Mutating a minibinder against a Campylobacter concisus nuclease domain protein

A loop phenylalanine stands out at this site on the target, a MobA/VirD2-like nuclease domain-containing protein from Campylobacter concisus. The site also takes in an N-terminal strand and a helix that mixes nonpolar side chains with lysines.

The target sequence is: MEVVIKFTGSSKNYEGLKAHLRYISRNGEVEVQSSDGCKFIGKSDLNILSESFNSGDRIPTQREIRDNSLKEQREVIHVVFSMKDYQFASGAKIKKVAMNCVSKMYPDNYFCIAIHNDTDNPHCHLVLKVKDYLGRRINPKNLI

The starting binder, 77 residues long, is: MLEITLRFTGNQVIVRARYDDDDDDDDDDDVEELKDISDFNFRPVRSAALRSARLQFLVFLVLREVQRLLRRFRRRR

Predicted structure:
């Protein structure tokens, strides 16, 4: 039995976040669950999910970064959790592992998870907001 | 990109970390370390494959969650 955790990238602005949420949800076909328990399915819910990442400190748009000479920084981190075992592995199990572990590591940070079950290796995509409720950023050396 | 792999074999786990690309090459290969699963019962155990205390903590949490699921799965069988 094997578990893989892959830090696949990041988004540095709001447009990048929206594009990645469309990707992990397959444009609304796949349910996404957030760290506070809300569930999002369908194209209209994707807009609401994107806005939920702005309920604390806002993630700037590309235009806001340019027009205000802001530093371009990682705003969300993209992570994939996968599990491989013929009889044991499932999307629900790997999602449970990811949800419990990330909530304990980063209890003050918003994140969301989508399960992909369409291969022999069930996996989930997790999107973690770098700024927590207190405006503190995750140190990139501690994850990457 | 960073990739952490946990392979469970009996009472042991192989921990592998691959640190990719932005640097040029860590030598092309993974850093692997074989650990007894009991070494993780109460606290993170240092692993040469894991370069930070945060990664060691993540692996510890993942090991504990997976073991809880495995115990339930085996009891139902």
């Amino acid at each position: 039995m094997e578990v893989v955790i892959k830090f696949t990238g990041s988004s540095k602005n709001y447009e990048g976040l929206k594009a990645h949420l469309r990707y992990i949800s397959r444009n609304g076909e796949v349910e996404v669950q957030s760290s506070d328990g809300c569930k999002f399915i369908g194209k209209s819910d994707l807009n609401i999910l994107s806005e939920s990442f702005n309920s604390g400190d806002r993630i700037p748009t590309q235009r806001e970064i340019r027009d205000n000479s802001l530093k371009e920084q990682r705003e969300v981190i993209h992570v994939v959790f996968s599990m491989k075992d013929y009889q044991f592995a499932s999307g629900a199990k790997i999602k449970k592992v990811a949800m419990n572990c990330v909530s304990k590591m980063y209890p003050d940070n918003y994140f969301c998870i989508a399960i992909h079950n369409d291969t022999d290796n069930p996996h989930c995509h997790l999107v973690l907001k770098v700024k927590d409720y207190l405006g503190r950023r995750i140190n990139p050396k501690n994850l990457i | 990109m960073l990739e952490i792999t946990l392979r469970f074999t009996g009472n042991q786990v192989i921990v592998r970390a691959r640190y990719d690309d932005d640097d040029d090459d860590d030598d092309d290969d993974d850093v692997e370390e074989l650990k007894d699963i009991s070494d993780f019962n109460f606290r993170p155990v240092r692993s040469a494959a894991l370069r930070s205390a945060r990664l060691q903590f993540l692996v510890f949490l993942v090991l504990r969650e997976v073991q809880r699921l495995l115990r339930r799965f085996r009891r139902r069988r």

The binder's first strand, residues 1 to 8, pairs with the target's N-terminal strand through backbone hydrogen bonds. Its helix runs from target Asn142 past Met105, Cys101 and Val97 to that phenylalanine, Phe88. All structures and effects here come from computational prediction, not measurement. Each trial mutates the reference, meaning the best binder so far, and mutations carry forward only when a variant becomes the new reference.

What happens on changing serine 52 to alanine, glutamate 65 to aspartate, arginine 68 to lysine and leucine 70 to tyrosine? Predicted affinity decreases sharply, and the binder cannot be placed reliably. In the reference helix, Glu65 reaches target Asn100 and Lys104 and Leu70 meets Phe88, while the other two positions contribute little contact. A shorter acid and a bulkier ring may both fit poorly.

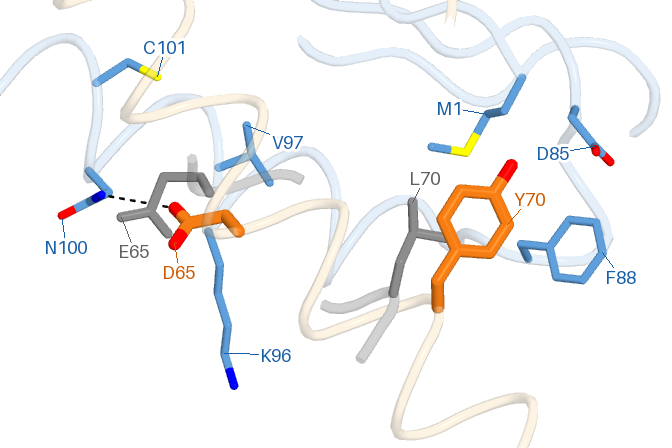
Glutamate 65 to aspartate and leucine 70 to tyrosine near Phe88 and Asn100, with old side chains gray, new ones orange and target residues blue. Only one of the repeated predictions is pictured each time, with dashes for its possible hydrogen bonds; a bond that most other predictions lack is treated as absent in the text.

How does the binder respond to leucine 6 to isoleucine, phenylalanine 57 to arginine, leucine 69 to isoleucine and phenylalanine 73 to tryptophan? The modelled interaction gets stronger, and this variant becomes the reference. Ile6 preserves strand pairing. Along the helix, Arg57 still lies against target Met105 and adds a hydrogen bond to the Lys104 backbone, while Ile69 gains target Lys96 and Trp73 gains Lys93. Together these additions plausibly outweigh the loss of binder Glu65's salt bridge.

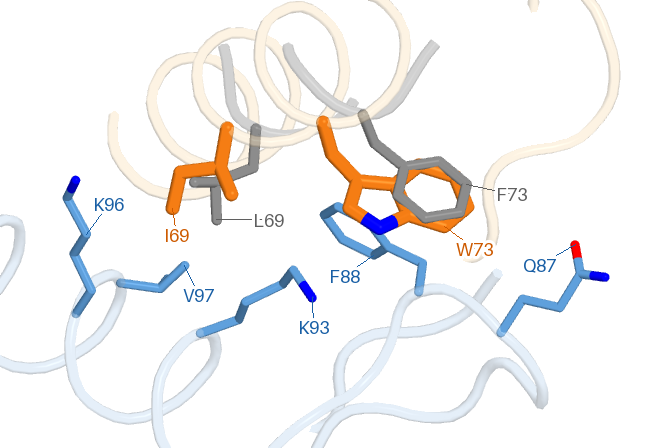
Leucine 69 to isoleucine and phenylalanine 73 to tryptophan beside target Phe88, Lys93 and Lys96.

What follows from valine 66 to leucine and leucine 70 to phenylalanine, both in the helix? The modelled interaction gets much weaker. Leu66 trades target Val97 for Val3, and both Phe70 and neighbouring Ile69 lose target Phe88. The new residues are still nonpolar, so their extra bulk is the likelier problem.

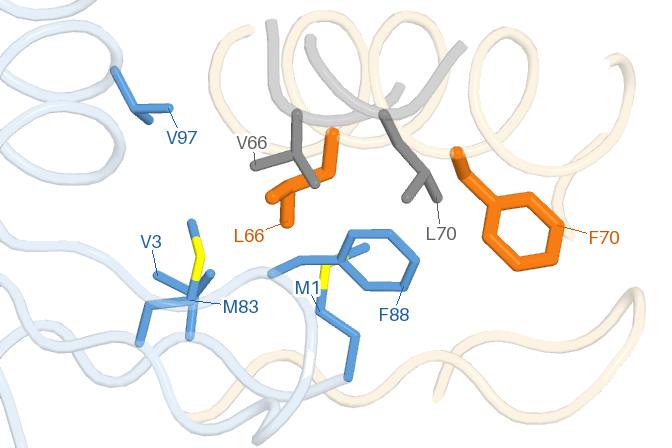
Valine 66 to leucine and leucine 70 to phenylalanine with target Val3, Phe88 and Val97.

What comes of arginine 7 to lysine, tyrosine 19 to phenylalanine, glutamate 65 to aspartate and arginine 77 to lysine? There is a large decrease in predicted affinity. Asp65, a carbon shorter, loses the hydrogen bond to target Asn100 and only grazes Val97 and Cys101. On the binder's second strand, Phe19 lets go of target Ile144. Lys7 settles against target Glu2, and Lys77 makes no lasting contact. Preserving charge apparently does not preserve fit.

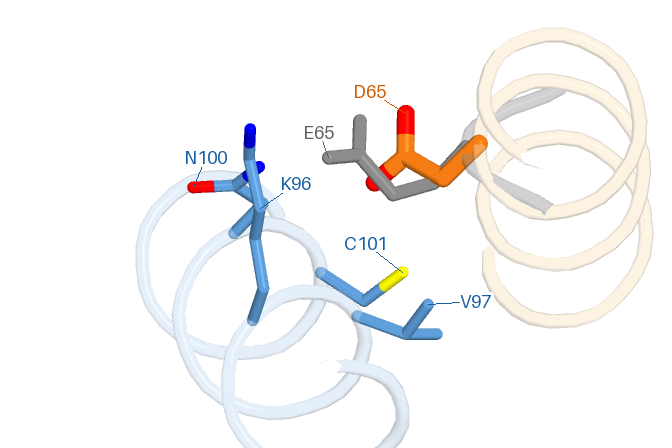
Glutamate 65 to aspartate opposite target Val97, Asn100 and Cys101.

In the first strand, what do glutamate 3 to isoleucine and isoleucine 6 to valine do? They make the modelled interaction far weaker. Position 3 switches from target Val4 to Lys6, with no charge to complement it. Val6 keeps its backbone bond, but binder Val62 and Val66 lose target Val97, suggesting that strand mutations can unsettle the helix.

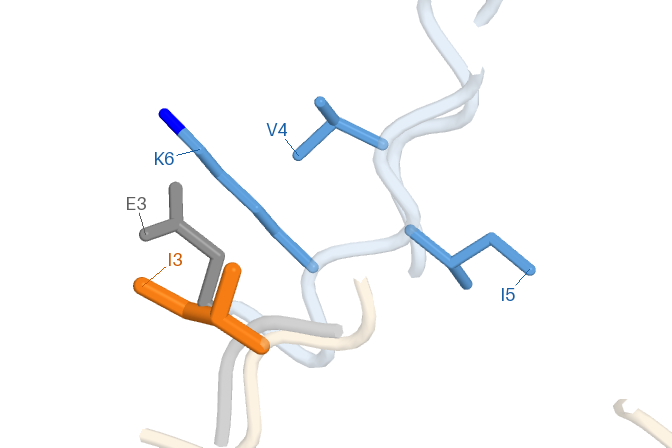
Glutamate 3 to isoleucine alongside target Val4, Ile5 and Lys6.

What is the effect of arginine 7 to glutamine with tryptophan 73 to asparagine? Predicted affinity decreases. Gln7 rests on target Glu2, but Asn73 gives up target Gln87 and Lys93 and retains only Phe88. A small amide probably cannot cover the surface that an indole ring does.

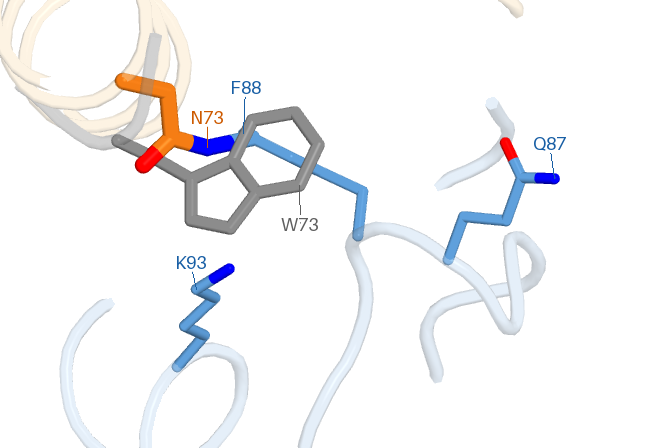
Tryptophan 73 to asparagine near target Gln87, Phe88 and Lys93.

How does a trial of glutamate 3 to aspartate, isoleucine 4 to leucine, glutamate 65 to glutamine and leucine 70 to threonine turn out? Predicted affinity falls steeply. Asp3 shifts to target Lys6, Leu4 stays paired with Ile5, and Gln65 keeps the bond to target Asn100 but loses Cys101. The smaller, polar Thr70 hardly reaches target Phe88, which binder Ile69 also loses, so looser helix packing is a plausible cause.

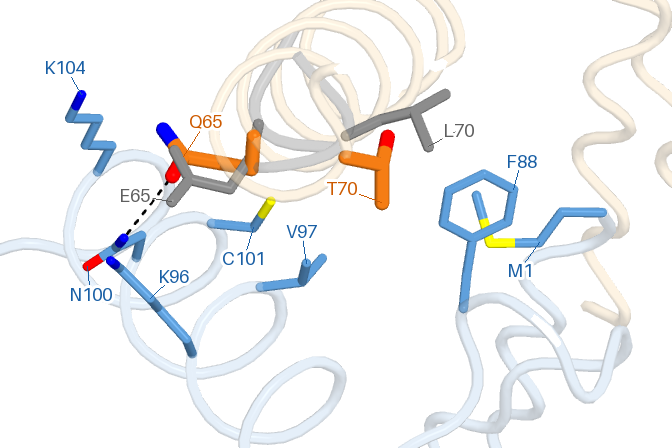
Glutamate 65 to glutamine and leucine 70 to threonine with target Phe88, Asn100 and Cys101.

What if the helix takes leucine 58 to phenylalanine, arginine 64 to valine, glutamate 65 to glutamine and tryptophan 73 to phenylalanine? A much weaker modelled interaction results. Phe58 adds target Phe81 and Ile144, Val64 removes a positive charge near target Lys104, and Gln65 keeps its partners. However, Phe73 holds only target Phe88, and the middle of the helix loses contacts with target Val97 and Cys101. The ring at 58 may gain its contacts at the expense of its neighbours.

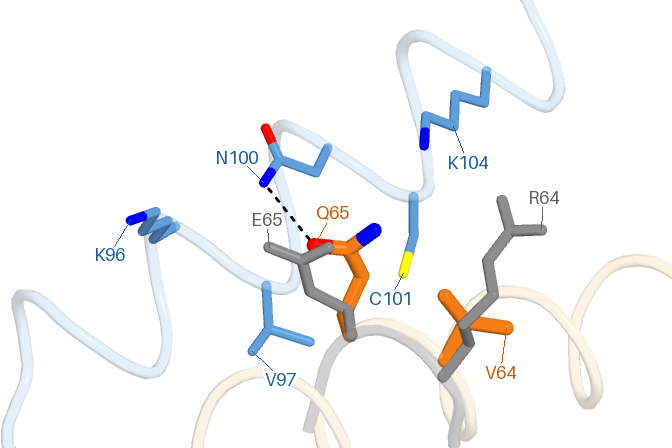
Arginine 64 to valine and glutamate 65 to glutamine facing target Asn100 and Lys104.

Where do methionine 1 to tyrosine, arginine 54 to tyrosine, valine 66 to tyrosine and tryptophan 73 to isoleucine lead? Predicted affinity decreases greatly, with no dependable bound arrangement. In the reference, binder Val66 sits against target Met1 and Val97, where a tyrosine could be crowded. Replacing the contact residues Arg54 and Trp73 may matter too.

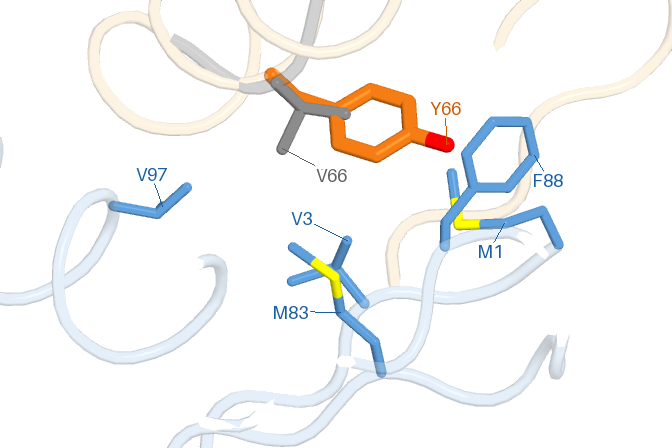
Valine 66 to tyrosine among target Met1, Val3, Met83 and Val97.

What about glutamate 3 to aspartate, arginine 7 to phenylalanine, tyrosine 19 to threonine and leucine 58 to alanine? The modelled interaction weakens severely, and the binder's position becomes uncertain. Leu58 normally meets target Ile5 and Met105, and Tyr19 meets target Ile144. Shrinking both probably removes useful nonpolar packing.

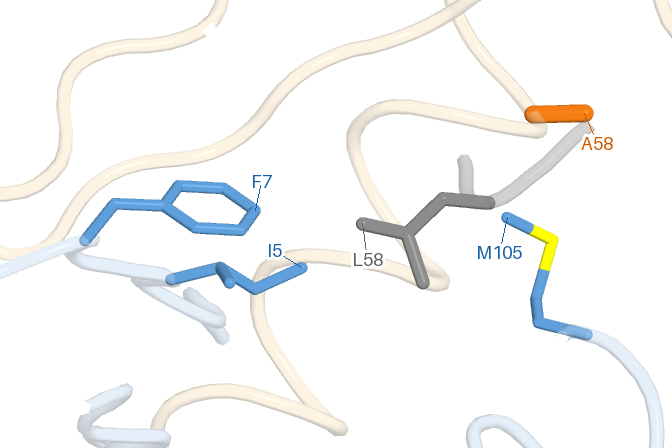
Leucine 58 to alanine, laid onto the reference pose, with target Ile5, Phe7 and Met105.

How do phenylalanine 8 to methionine and arginine 57 to valine affect the design? The modelled interaction gets weaker. Met8 preserves both backbone pairing and packing with target Met1. The short Val57 loses target Met105 and cannot offer arginine's hydrogen bond to the Lys104 backbone, making it the likelier cause, though it is not tested alone.

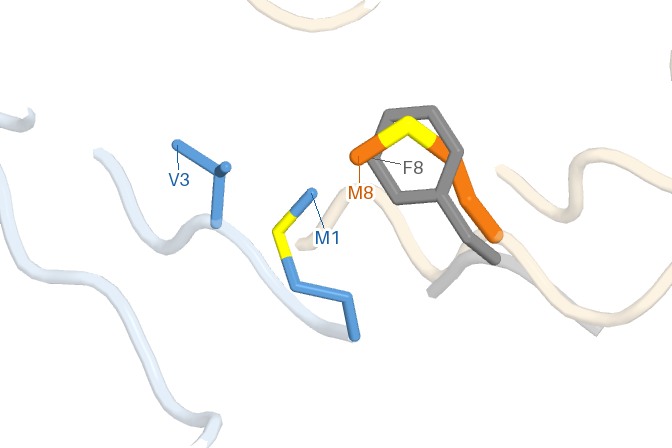
Phenylalanine 8 to methionine next to target Met1 and Val3.

What results from tyrosine 19 to arginine, arginine 54 to tyrosine, leucine 58 to phenylalanine and glutamate 65 to glutamine? Predicted affinity drops a long way. Tyr54 and Gln65 keep their partners, but Arg19 loses target Ile144. Phe58 spreads onto target Phe81, Cys101 and Ile144, while binder Arg57 loses its hydrogen bond and Val62 loses target Val97. Again, touching more residues at 58 may come with a poorer fit nearby.

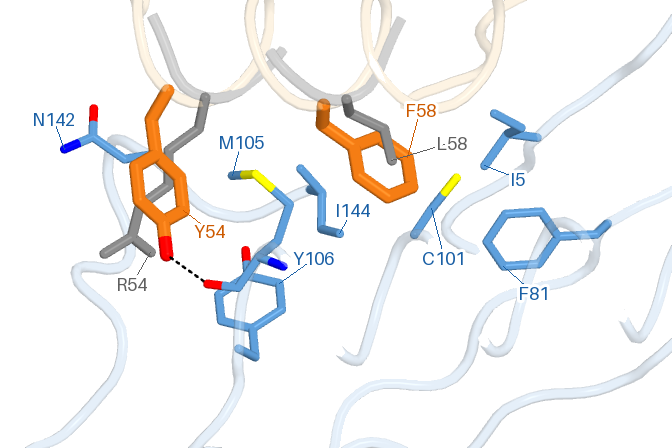
Leucine 58 to phenylalanine and arginine 54 to tyrosine with target Phe81, Met105 and Asn142.

What happens with methionine 1 to isoleucine, threonine 5 to isoleucine, phenylalanine 8 to leucine and tryptophan 73 to glutamate? Predicted affinity decreases. Glu73 forms a salt bridge with target Lys93 and a hydrogen bond with Tyr86, and Ile1 gains packing. Yet Leu8's side chain leaves target Met1, and binder Val66 and Ile69 shed contacts. Polar bonds must compete with water and may not repay that lost packing.

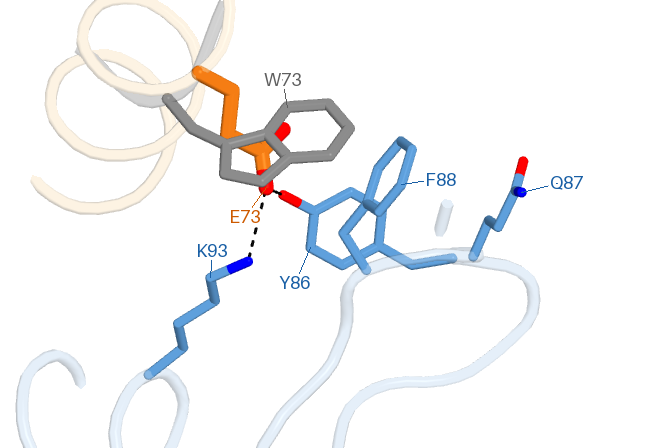
Tryptophan 73 to glutamate beside target Tyr86, Phe88 and Lys93.

How does the pair isoleucine 6 to tyrosine and leucine 58 to methionine fare? The modelled interaction becomes far weaker, leaving no trustworthy pose. In the reference, Ile6 pairs with target Val3 and Leu58 rests on target Ile5 and Met105. A large ring in the strand or a more flexible chain in the helix could disturb their joint fit.

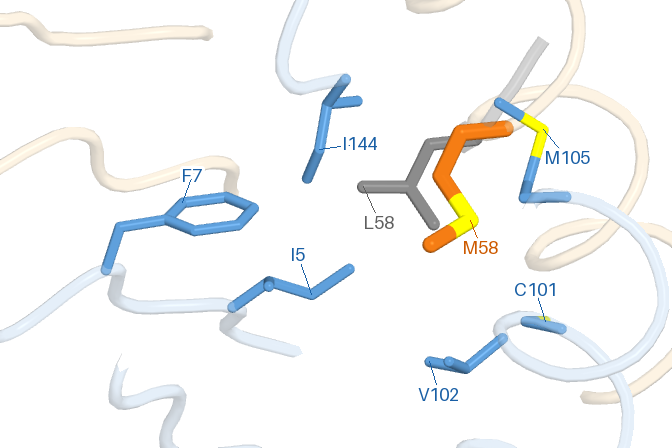
Leucine 58 to methionine amid target Ile5, Phe7 and Met105.

What do arginine 7 to tryptophan, leucine 55 to tyrosine, arginine 57 to leucine and leucine 61 to isoleucine produce? Predicted affinity decreases heavily, and no reliable complex emerges. Leu57 has no side-chain donor for the target Lys104 backbone, and isoleucine's different branching may spoil the fit of position 61 against target Cys101, Lys104 and Met105.

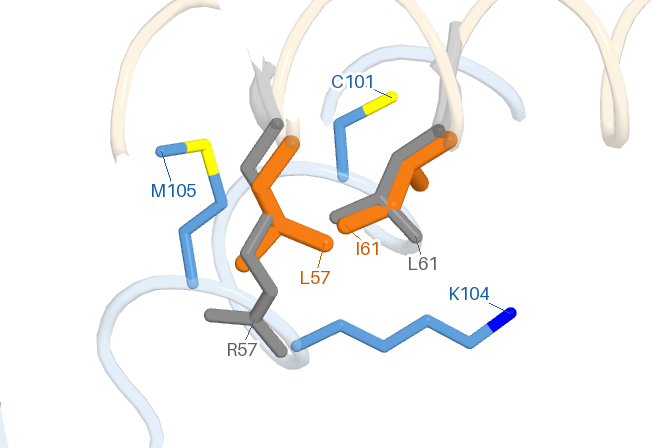
Leucine 61 to isoleucine and arginine 57 to leucine along target Cys101, Lys104 and Met105.

What is the outcome of aspartate 22 to glutamate and aspartate 30 to valine? Predicted affinity increases, and both mutations join the reference. Neither position, one in a loop and one in the third strand, steadily touches the target before or after. Elsewhere, binder Arg7 gains a salt bridge with target Glu2 and Trp73 loses target Lys93. The contacts offer no direct explanation, though an effect on the binder's own fold is possible.

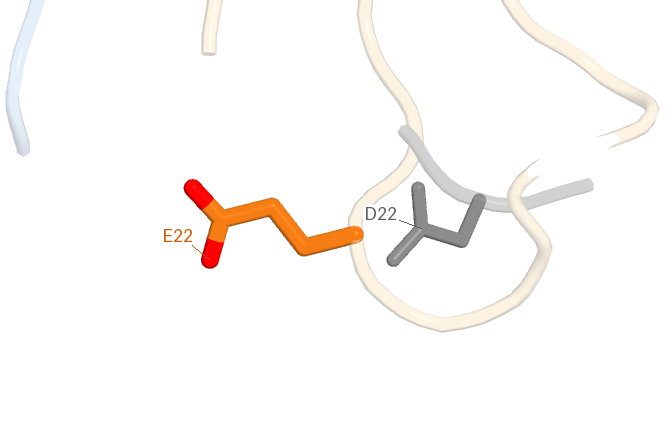
Aspartate 22 to glutamate, with no target residue near enough to draw.

How do leucine 2 to phenylalanine, arginine 54 to methionine, leucine 55 to phenylalanine and leucine 58 to methionine compare with this reference? The modelled interaction is much weaker. Phe2 loses target Ile144, and Met54 and Met58 disengage. Phe55 moves from target Phe7 and Ile144 to Met1, Met83 and Val97, suggesting a substantially displaced helix.

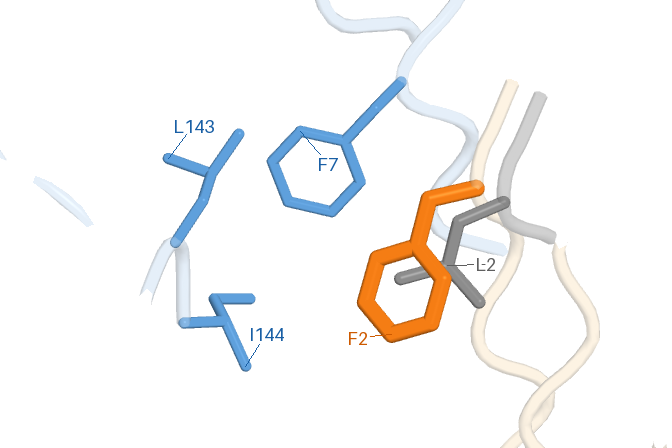
Leucine 2 to phenylalanine near target Phe7, Leu143 and Ile144.

What follows leucine 2 to glutamate, phenylalanine 8 to methionine, arginine 54 to histidine and arginine 72 to glycine? Predicted affinity goes down. His54 gains hydrogen bonds to target Tyr106 and the Asn142 backbone, Gly72 removes a like charge near target Lys96, and Met8 keeps its contacts. Against this, Glu2 stops packing with target Phe7 and Ile144, and binder Glu3 loses its salt bridge to target Lys6. A charge on that nonpolar patch, or a flexible glycine in the helix, may outweigh the gains.

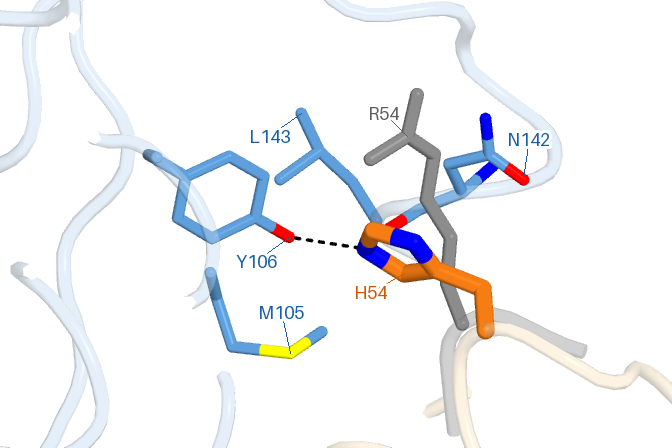
Arginine 54 to histidine with target Met105, Tyr106 and Asn142.

The best design overall carries leucine 6 to isoleucine, aspartate 22 to glutamate, aspartate 30 to valine, phenylalanine 57 to arginine, leucine 69 to isoleucine and phenylalanine 73 to tryptophan. Its predicted affinity exceeds that of the start, and its interface is modelled with confidence.

Its sequence is: MLEITIRFTGNQVIVRARYDDEDDDDDDDVVEELKDISDFNFRPVRSAALRSARLQRLVFLVLREVQRILRRWRRRR

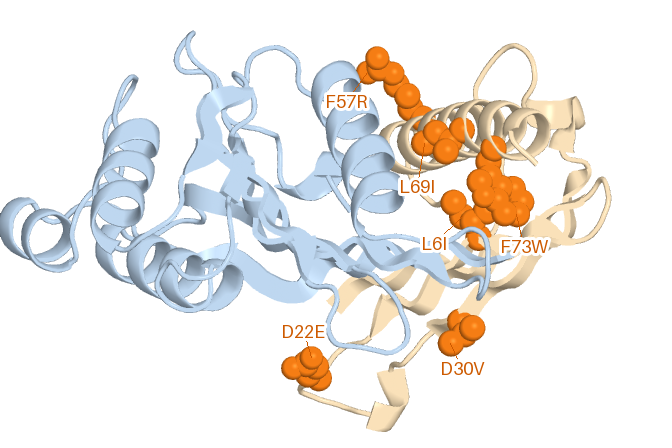
The whole final complex, with the target pale blue, the binder pale orange and side chains that differ from the start as orange spheres.

What does this target want from a binder? Every trial combines mutations, so preferences at single positions are inferences. The predictions favor a strand whose residues 2, 4, 6 and 8 pair with target Phe7, Ile5, Val3 and Met1. On that strand, nonpolar Leu2 covers target Phe7 and Ile144, while Glu3 and Arg7 complement target Lys6 and Glu2.

Along the binder helix, they favor moderately sized aliphatic side chains at 55, 58, 61, 62 and 66, with Ile69 and Leu70 against target Phe88 and a broad aromatic ring at 73. Long polar side chains suit 57 and 65, where arginine reaches the target Lys104 backbone and glutamate reaches Asn100. The predictions disfavor extra bulk at 58, 66 or 70, smaller residues at 57, 58, 65, 70 or 73, and new polar bonds that come at the cost of nonpolar packing.